Target, an excisionase from Providencia (possibly a single domain of it): MKTVWIDEKSFLEMAQIGWIDYNNARLDDNKLLGIELPPRKKFPNHTYLKMTLADVTRFINDYNEAKKNQHD

Starting antibody Fv: VH: EVQLVESGGGLVQPGGSLRLSCAASGFTLDFGFMHWVRQAPGKGLEWVASIDLEGGETYYADSVKGRFTISADTSKNTAYLQMNSLRAEDTAVYYCARLPIRGKDYWGQGTLVTVSS VL: DIQMTQSPSSLSASVGDRVTITCRASQRVPPYTDFAWYQQKPGKAPKLLIYSTSNLGSGVPSRFSGSRSGTDFTLTISSLQPEDFATYYCQQLDLDMTMTFGQGTKVEIK

In silico complex, binder last:
Amino acid sequence: MKTVWIDEKSFLEMAQIGWIDYNNARLDDNKLLGIELPPRKKFPNHTYLKMTLADVTRFINDYNEAKKNQHD
Amino acid sequence: EVQLVESGGGLVQPGGSLRLSCAASGFTLDFGFMHWVRQAPGKGLEWVASIDLEGGETYYADSVKGRFTISADTSKNTAYLQMNSLRAEDTAVYYCARLPIRGKDYWGQGTLVTVSS
Amino acid sequence: DIQMTQSPSSLSASVGDRVTITCRASQRVPPYTDFAWYQQKPGKAPKLLIYSTSNLGSGVPSRFSGSRSGTDFTLTISSLQPEDFATYYCQQLDLDMTMTFGQGTKVEIK
């Protein structure tokens, strides 16, 4: 199976996270609600960073579970 | 101490060009986003351009797209706004700013660009 | 593509008054939208008050608060102080890095 790569914007849209919260987490401990953010890779000749869909899906599942315990 | 200082503003004729600089000190321009925001005399704030300091992706307001270019040089710890084909409506104070980090924002003092014949 | 319509454009108030300023998005925005409020005094750069809809900026007094109801975003100053007479801007940042500022609200002494 080929690795599916997505950009940070698509990740944030799927996870329903804004840039400010994301960047704060990356600067602090690279976690949101205790869940490690997906690893990023910069490709040569591209101006954007990418993540694997597998890592993104794992993060989103864990993050959504953590949000359930937080109450809105 | 964290500081942003704009420079390069001035008087220019319509159709002319200017290059604005935004020098950073107290932090490295290698994380998050930098922006240019302008304010015409007596008017509100208008976003102009942004750059992702890590990936290098750039974003522009429709009013400046094709005429302005945002860039950053990490070796000089400076962001730039190249402004070409200037028009009277580009007259404004230009601020450089960083996307807020941990609830703190950083803005320069602004540099005035006047486009007048 | 989202426009922010800020109201009122100006208001007059006295020290101690509760002040409310509203920004309306032209269409529904996601709950995670980066939404902020800025204060600006004449001749100065803007200063962050509220980020991510309701979080206080660093060093910002607790009399400032932000909230959201649907497409309406609200800045409230619970008890206006002399240093709060300024112009206030809402700002929205979408995931495409498109920033949109409201038109501004000038808060003046009565």

The site comprised a largely helical stretch of the target from Glu8 to Asp28, along with loop residues between Arg40 and Leu49. Trp19, Ile20 and Leu27 offered hydrophobic surface, while Lys9, Arg26 and Arg40 offered positive charge. Antibody residues are labelled VH or VL, and unlabelled residues belong to the target. Numbering is sequential along each chain and follows no antibody scheme. All structures and binding effects were computed, not measured.

Each candidate was built on the best design so far, called the reference, and compared with it. The first changed VH isoleucine 101 to methionine in CDR-H3, where the isoleucine only grazed Asn24 and Leu27. Predicted binding improved, and this candidate became the reference. The methionine packed against Leu27, although neighbouring VH Arg102 lost its salt bridge to Asp28. A longer, unbranched side chain probably reached the leucine more easily.

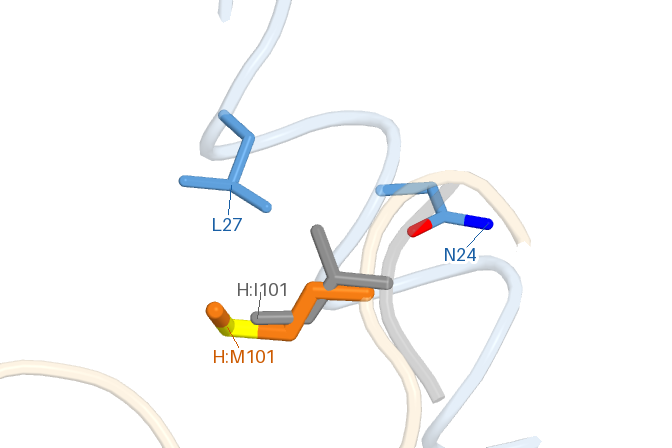
VH isoleucine 101 to methionine, with the old side chain in gray, the new one in orange, and target Asn24 and Leu27 in blue. In every panel, a dashed line is a polar contact in that particular model; some don't hold up in repeat predictions, and the text doesn't count them.

The next candidate changed VH phenylalanine 31 to tyrosine in CDR-H1, where the ring lay against Asn23, Arg26 and Leu27. There was reason to expect much weaker binding, so the reference stayed. The tyrosine kept Arg26 and Leu27 but lost Asn23, and the salt bridge from VH Glu54 to Arg26 disappeared. Accommodating the hydroxyl may have shifted the ring and disturbed that charge pair.

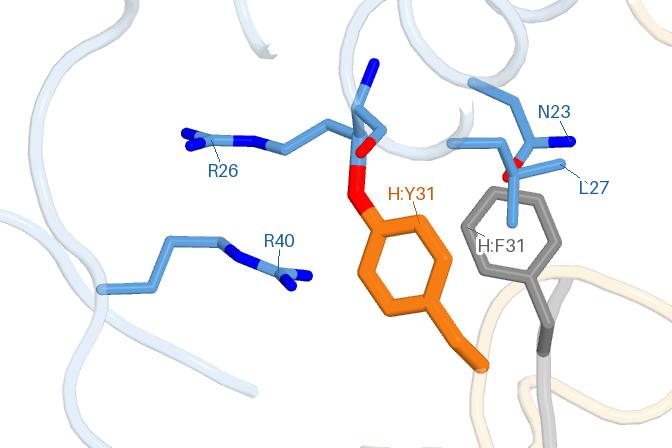
VH phenylalanine 31 to tyrosine, with Asn23, Arg26, Leu27 and Arg40.

VH phenylalanine 31 to tyrosine was then paired with VH proline 100 to tyrosine, at a CDR-H3 position resting on Ile20. Benchmarked against the reference, the pair ranked lower for predicted binding. VH Tyr100 kept Ile20 and hydrogen-bonded to Asn24 through its backbone, but VH Tyr31 retained only Leu27, and VH Leu99 came off Ile20. Poorer packing at VH position 31 was again a plausible cost.

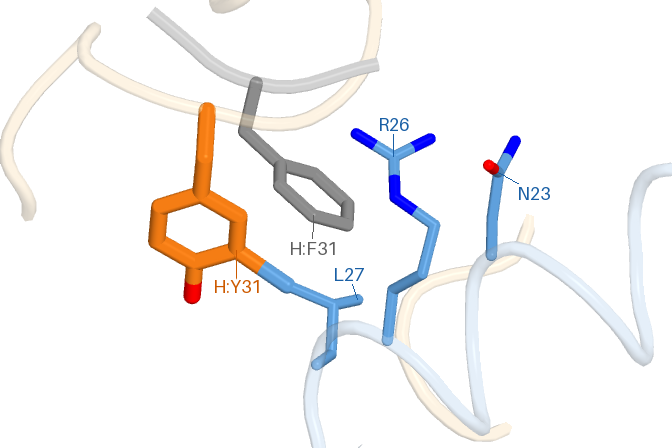
VH phenylalanine 31 to tyrosine in the paired candidate, with Asn23, Arg26 and Leu27.

In CDR-H2, VH glutamate 54 to aspartate shortened a side chain that formed salt bridges with Arg26 and Arg40. The modelled interface was likely worse than that of the reference. The aspartate reached only Arg40, although VH Arg102 regained Asp28. Glutamate's extra methylene apparently let one carboxylate serve both arginines.

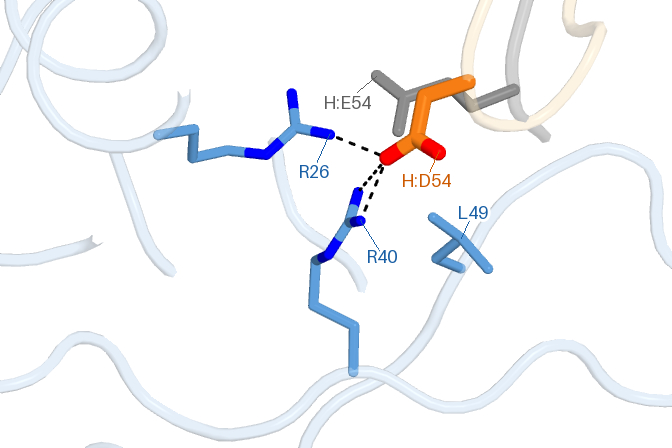
VH glutamate 54 to aspartate, with Arg26, Arg40 and Leu49.

VH arginine 102 to threonine altered a CDR-H3 residue that lay against Leu27, hydrogen-bonded to that leucine's backbone, and bonded to Asn24 through its own backbone. The prediction was for weakened binding relative to the reference. Threonine preserved the packing and the Asn24 bond but lost the bond to the Leu27 backbone, probably because it was too short. VL Tyr51 also left Ile20.

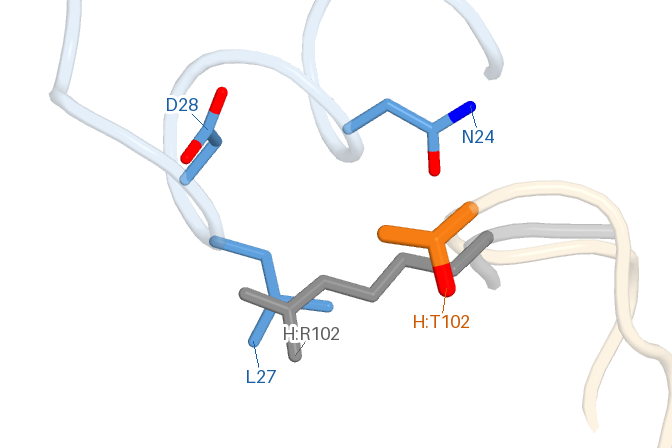
VH arginine 102 to threonine, with Asn24, Leu27 and Asp28.

Another candidate combined VH proline 100 to valine with VH arginine 102 to phenylalanine, changing CDR-H3 where it met Ile20, Asn24 and Leu27. Binding was expected to be much weaker. The valine still touched Ile20, and the phenylalanine spread across Asn24, Leu27 and Asp28, but could not hydrogen-bond to the Leu27 backbone. VH Phe31, VH Glu57 and VH Leu99 also lost contacts. Losing proline's rigidity may have compounded the loss of arginine, though the effects were not separated.

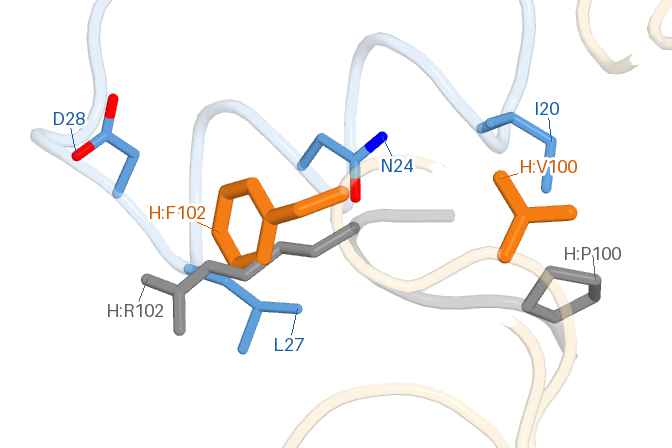
VH arginine 102 to phenylalanine and VH proline 100 to valine, with Ile20, Asn24, Leu27 and Asp28.

VH glutamate 54 to leucine came together with VL tyrosine 32 to methionine. The glutamate had paired with Arg26 and Arg40, and the CDR-L1 tyrosine had covered Gln16 and Ile17. Against the reference, this candidate ranked far lower for predicted binding. It could not be placed reliably on the target, so its contacts offered no explanation. Leucine cannot form salt bridges, but either substitution could have contributed.

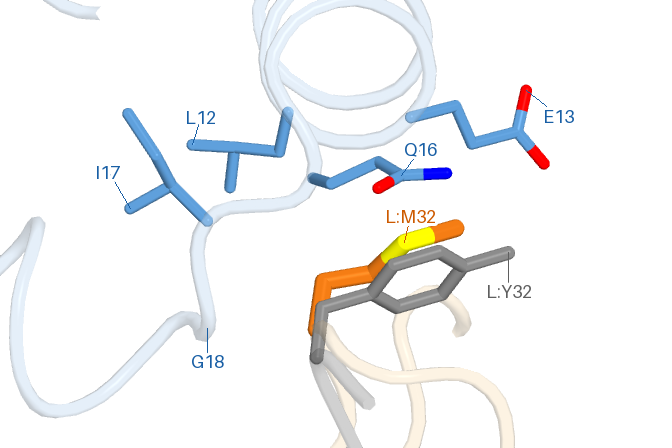
VL tyrosine 32 to methionine, with Leu12, Glu13, Gln16, Ile17 and Gly18.

VH phenylalanine 33 to leucine and VH leucine 99 to proline changed a CDR-H1 contact with Trp19 and a CDR-H3 contact with Ile20, respectively. The computed interface was likely poorer than the reference's. VH Leu33 merely brushed Trp19 and Asn23. VH Pro99 stayed on Ile20, but VH Pro100 and VL Tyr51 lost their hold on it. Together, the substitutions seemed to loosen the hydrophobic centre of the interface.

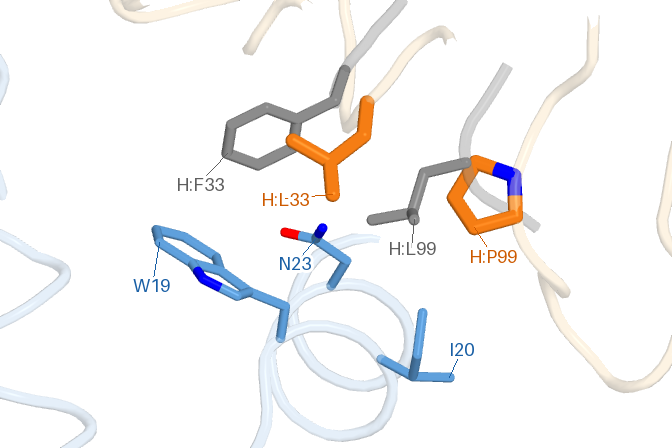
VH leucine 99 to proline and VH phenylalanine 33 to leucine, with Trp19, Ile20 and Asn23.

VH glycine 56 to tyrosine put a ring at a CDR-H2 position that had only marginal contact with Thr47. Predicted binding was essentially unchanged, and the reference was kept. VH Tyr56 formed a backbone-to-backbone hydrogen bond with Thr47 while VH Glu57 lost its own, which suggested an exchange with little net gain.

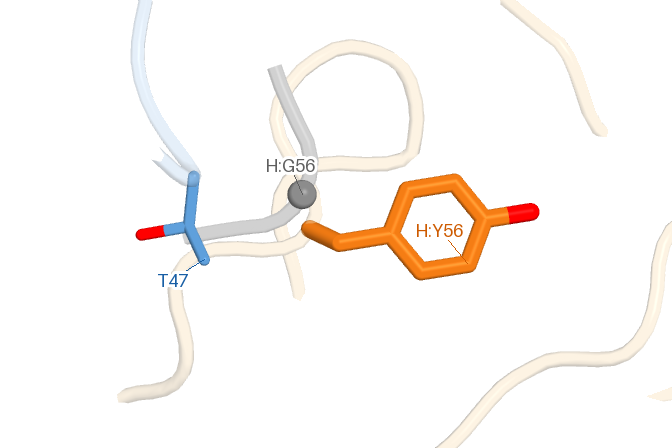
VH glycine 56 to tyrosine, with Thr47.

VH phenylalanine 33 to aspartate was combined with VH glutamate 54 to aspartate. The former residue had rested on Trp19, and the latter had bridged Arg26 and Arg40. There were grounds to expect much weaker binding. VH Asp33 hydrogen-bonded to Asn23 but gave up Trp19, and VH Asp54 again reached only one arginine, this time Arg26. Since the VH position 54 substitution alone had cost less, losing the aromatic ring probably added to the damage.

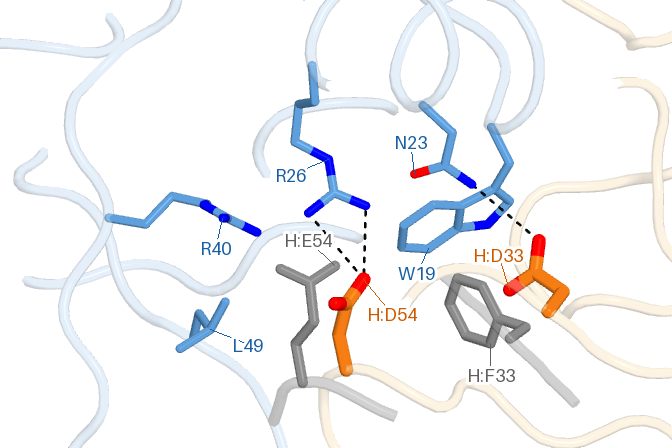
VH glutamate 54 to aspartate and VH phenylalanine 33 to aspartate, with Trp19, Asn23, Arg26 and Arg40.

In CDR-L3, VL aspartate 94 to serine removed a charge from a position that only skimmed Trp19. Benchmarked against the reference, the candidate ranked about equally for predicted binding and was not adopted. Serine made similarly faint contact, so neither side chain appeared to contribute much.

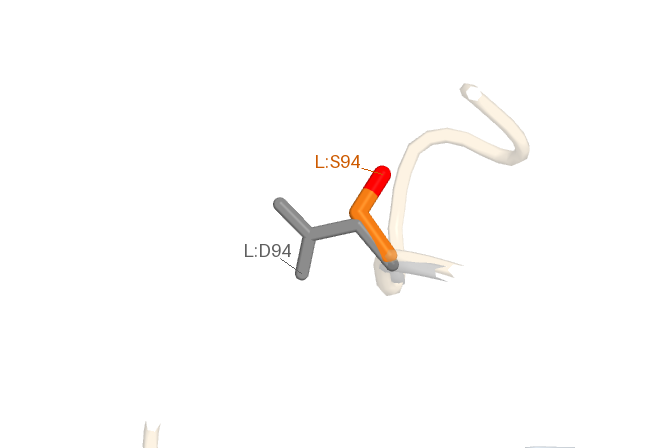
VL aspartate 94 to serine, with no target residue near enough to be drawn.

VH glycine 55 to tyrosine was paired with VL aspartate 96 to tyrosine. The CDR-H2 glycine had lightly touched Lys42 and the loop from His46 to Leu49, while the CDR-L3 aspartate had formed a salt bridge with Lys9. The predicted interface was likely worse than that of the reference. VH Tyr55 packed along Thr47, Tyr48 and Leu49 and hydrogen-bonded to Glu8 and the Leu49 backbone. VL Tyr96 lay against Lys9 and bonded to Glu13. These additions apparently did not repay the loss of the Lys9 salt bridge and the backbone bond between VH Glu57 and Thr47.

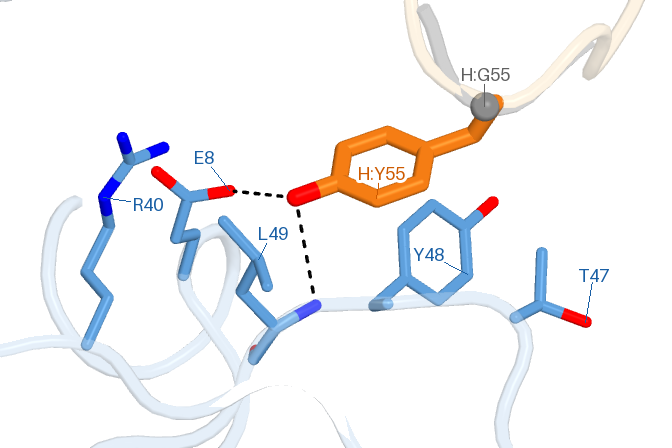
VH glycine 55 to tyrosine, with the old binder laid onto the new pose beside Glu8, Arg40, Thr47, Tyr48 and Leu49.

The next candidate carried VH glutamate 57 to glutamine and VL methionine 99 to leucine. The CDR-H2 glutamate had shared a backbone hydrogen bond with Thr47 and leaned on Tyr48, whereas the CDR-L3 methionine had no persistent target contact. Predicted binding improved, and both substitutions entered the reference. VH Gln57 packed against and hydrogen-bonded to both Thr47 and Tyr48, while VL Leu99 still lacked a lasting contact. Elsewhere, VL Ser52 bonded to Asp21 and VL Leu95 touched Lys9. The neutral amide, able to donate as well as accept hydrogen bonds, plausibly suited this target loop, but an indirect contribution from VL Leu99 could not be excluded.

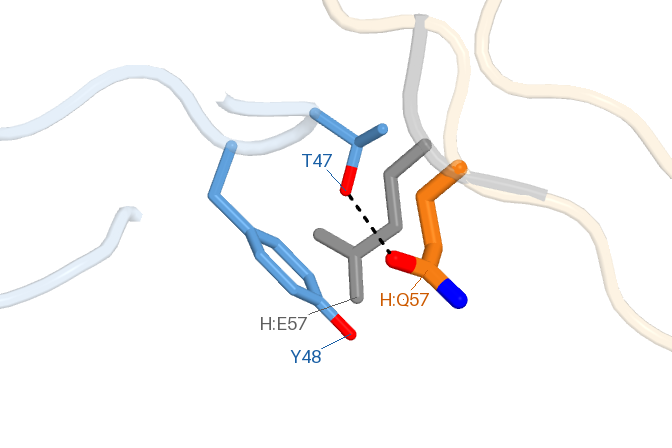
VH glutamate 57 to glutamine, with Thr47 and Tyr48.

VH methionine 101 to valine revisited the CDR-H3 contact with Leu27. There was reason to expect weaker binding than with the new reference. Valine still touched Leu27, so the contacts did not readily explain the result. Both valine and the original isoleucine branch close to the backbone, and methionine's flexible reach may have fitted better than either.

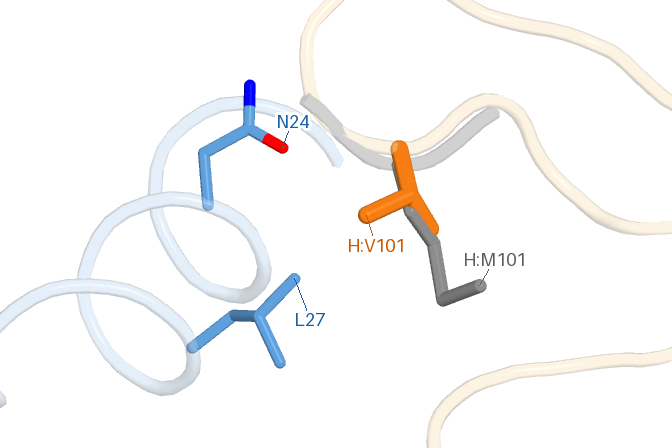
VH methionine 101 to valine, with Asn24 and Leu27.

VH glycine 55 to asparagine, at the edge of the Thr47 loop, came with VL leucine 95 to histidine. That CDR-L3 leucine had nestled among Lys9, Leu12, Glu13 and Trp19. Compared with the reference, the pair ranked far lower for predicted binding. VH Asn55 bonded to the Thr47 backbone. VL His95 bonded to the Ile17 backbone and kept a backbone bond to Trp19, but no longer packed against Lys9 or Trp19. Lost hydrophobic packing, lost glycine flexibility, or both may have been responsible.

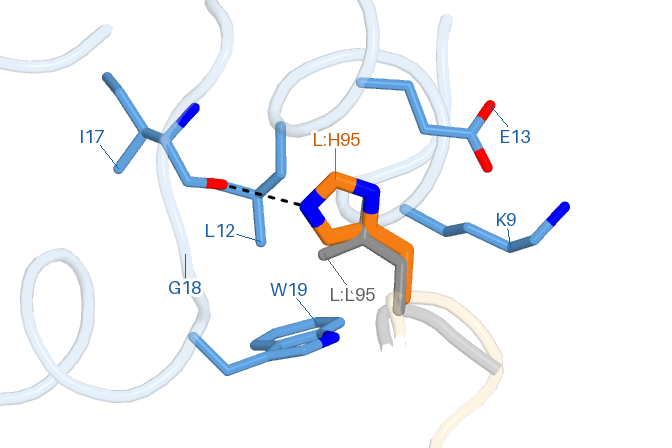
VL leucine 95 to histidine, with Lys9, Leu12, Glu13, Ile17 and Trp19.

VL tyrosine 32 to arginine replaced the CDR-L1 ring lying over Gln16 and Ile17. The modelled interface was likely far worse than the reference's. Arginine kept Gln16 but lost Ile17, and VL Asp96 stopped packing against Lys9. A flexible, charged side chain was probably a poor substitute for a broad aromatic face here.

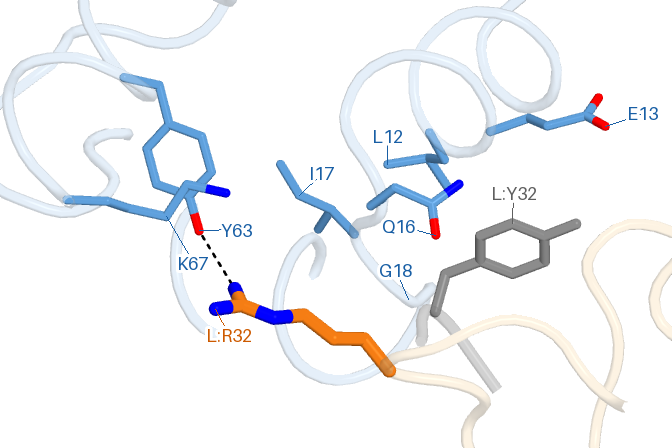
VL tyrosine 32 to arginine, with target residues including Gln16, Ile17, Tyr63 and Lys67.

In CDR-L2, VL serine 52 to threonine added a methyl group to a residue that hydrogen-bonded to Asp21. Predicted binding was about unchanged, and the serine was retained. Threonine traded that bond for packing against Ile20, while VL Leu93 gained Ile20 and VL Asp34 lost Gly18. The gains and losses seemed to cancel.

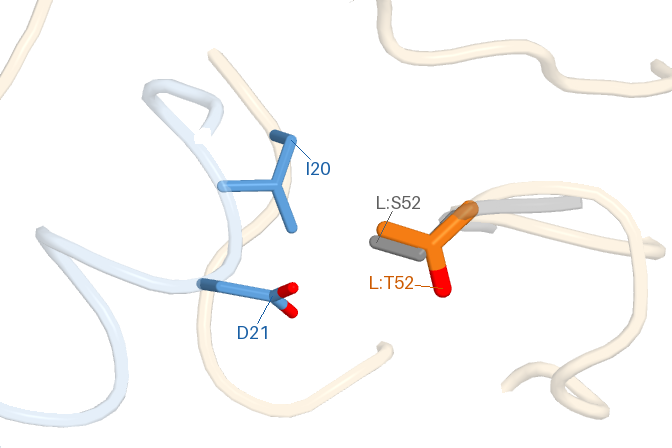
VL serine 52 to threonine, with Ile20 and Asp21.

VH phenylalanine 33 to tyrosine added a hydroxyl to the ring resting on Trp19. Binding was expected to be much weaker than that of the reference. The tyrosine stayed on Trp19, but VH Pro100 lost Ile20 and VH Gln57 lost its hydrogen bond to Tyr48. The position may have had little room for a polar addition, forcing nearby loops to adjust.

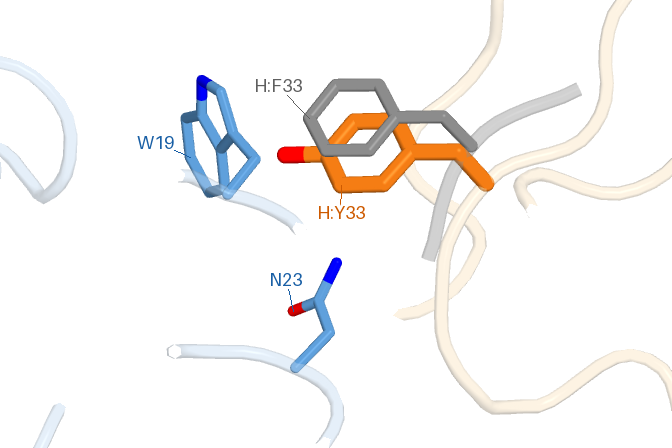
VH phenylalanine 33 to tyrosine, with Trp19 and Asn23.

The best design overall carried VH isoleucine 101 to methionine, VH glutamate 57 to glutamine and VL methionine 99 to leucine. Its predicted binding ranked far above that of the starting Fv, and its interface was modelled with moderate confidence.

Final sequence: VH: EVQLVESGGGLVQPGGSLRLSCAASGFTLDFGFMHWVRQAPGKGLEWVASIDLEGGQTYYADSVKGRFTISADTSKNTAYLQMNSLRAEDTAVYYCARLPMRGKDYWGQGTLVTVSS VL: DIQMTQSPSSLSASVGDRVTITCRASQRVPPYTDFAWYQQKPGKAPKLLIYSTSNLGSGVPSRFSGSRSGTDFTLTISSLQPEDFATYYCQQLDLDMTLTFGQGTKVEIK

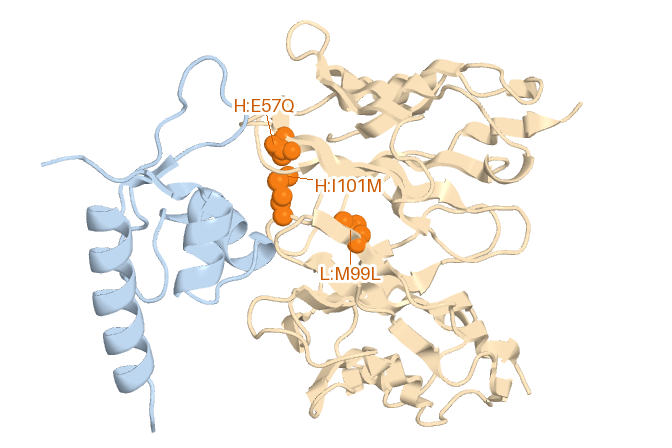
The whole final complex, with the target in pale blue, the binder in pale orange, and side chains that differ from the start as orange spheres.

Taken together, the predictions favored closely fitted nonpolar side chains over the target's hydrophobic patches. VH Phe33, VL Leu95 and VL Met97 covered Trp19, while VH Leu99, VH Pro100 and VL Tyr51 surrounded Ile20. VL Asp34, never varied, hydrogen-bonded to the backbone of both target residues. Leu27 was best served by VH Phe31 and the unbranched VH Met101, and Gln16 and Ile17 by the aromatic VL Tyr32. Around this core, the predictions favored polar side chains with enough reach: VH Glu54 for Arg26 and Arg40, and VH Arg102 for the Leu27 backbone. Paired substitutions gave less direct support for an amide at VH position 57, facing Thr47 and Tyr48, and an acid at VL position 96, facing Lys9.

The predictions disfavored adding a hydroxyl to VH Phe31 or VH Phe33, shortening VH Glu54 or VH Arg102, and putting arginine at VL position 32. Both candidates that replaced VH Gly55 also ranked lower, though each carried a second substitution. VH position 56 and VL positions 52 and 94 tolerated the substitutions tried without benefiting, and extra contacts generally did not make up for disturbing existing packing or the salt bridges to Lys9, Arg26 and Arg40.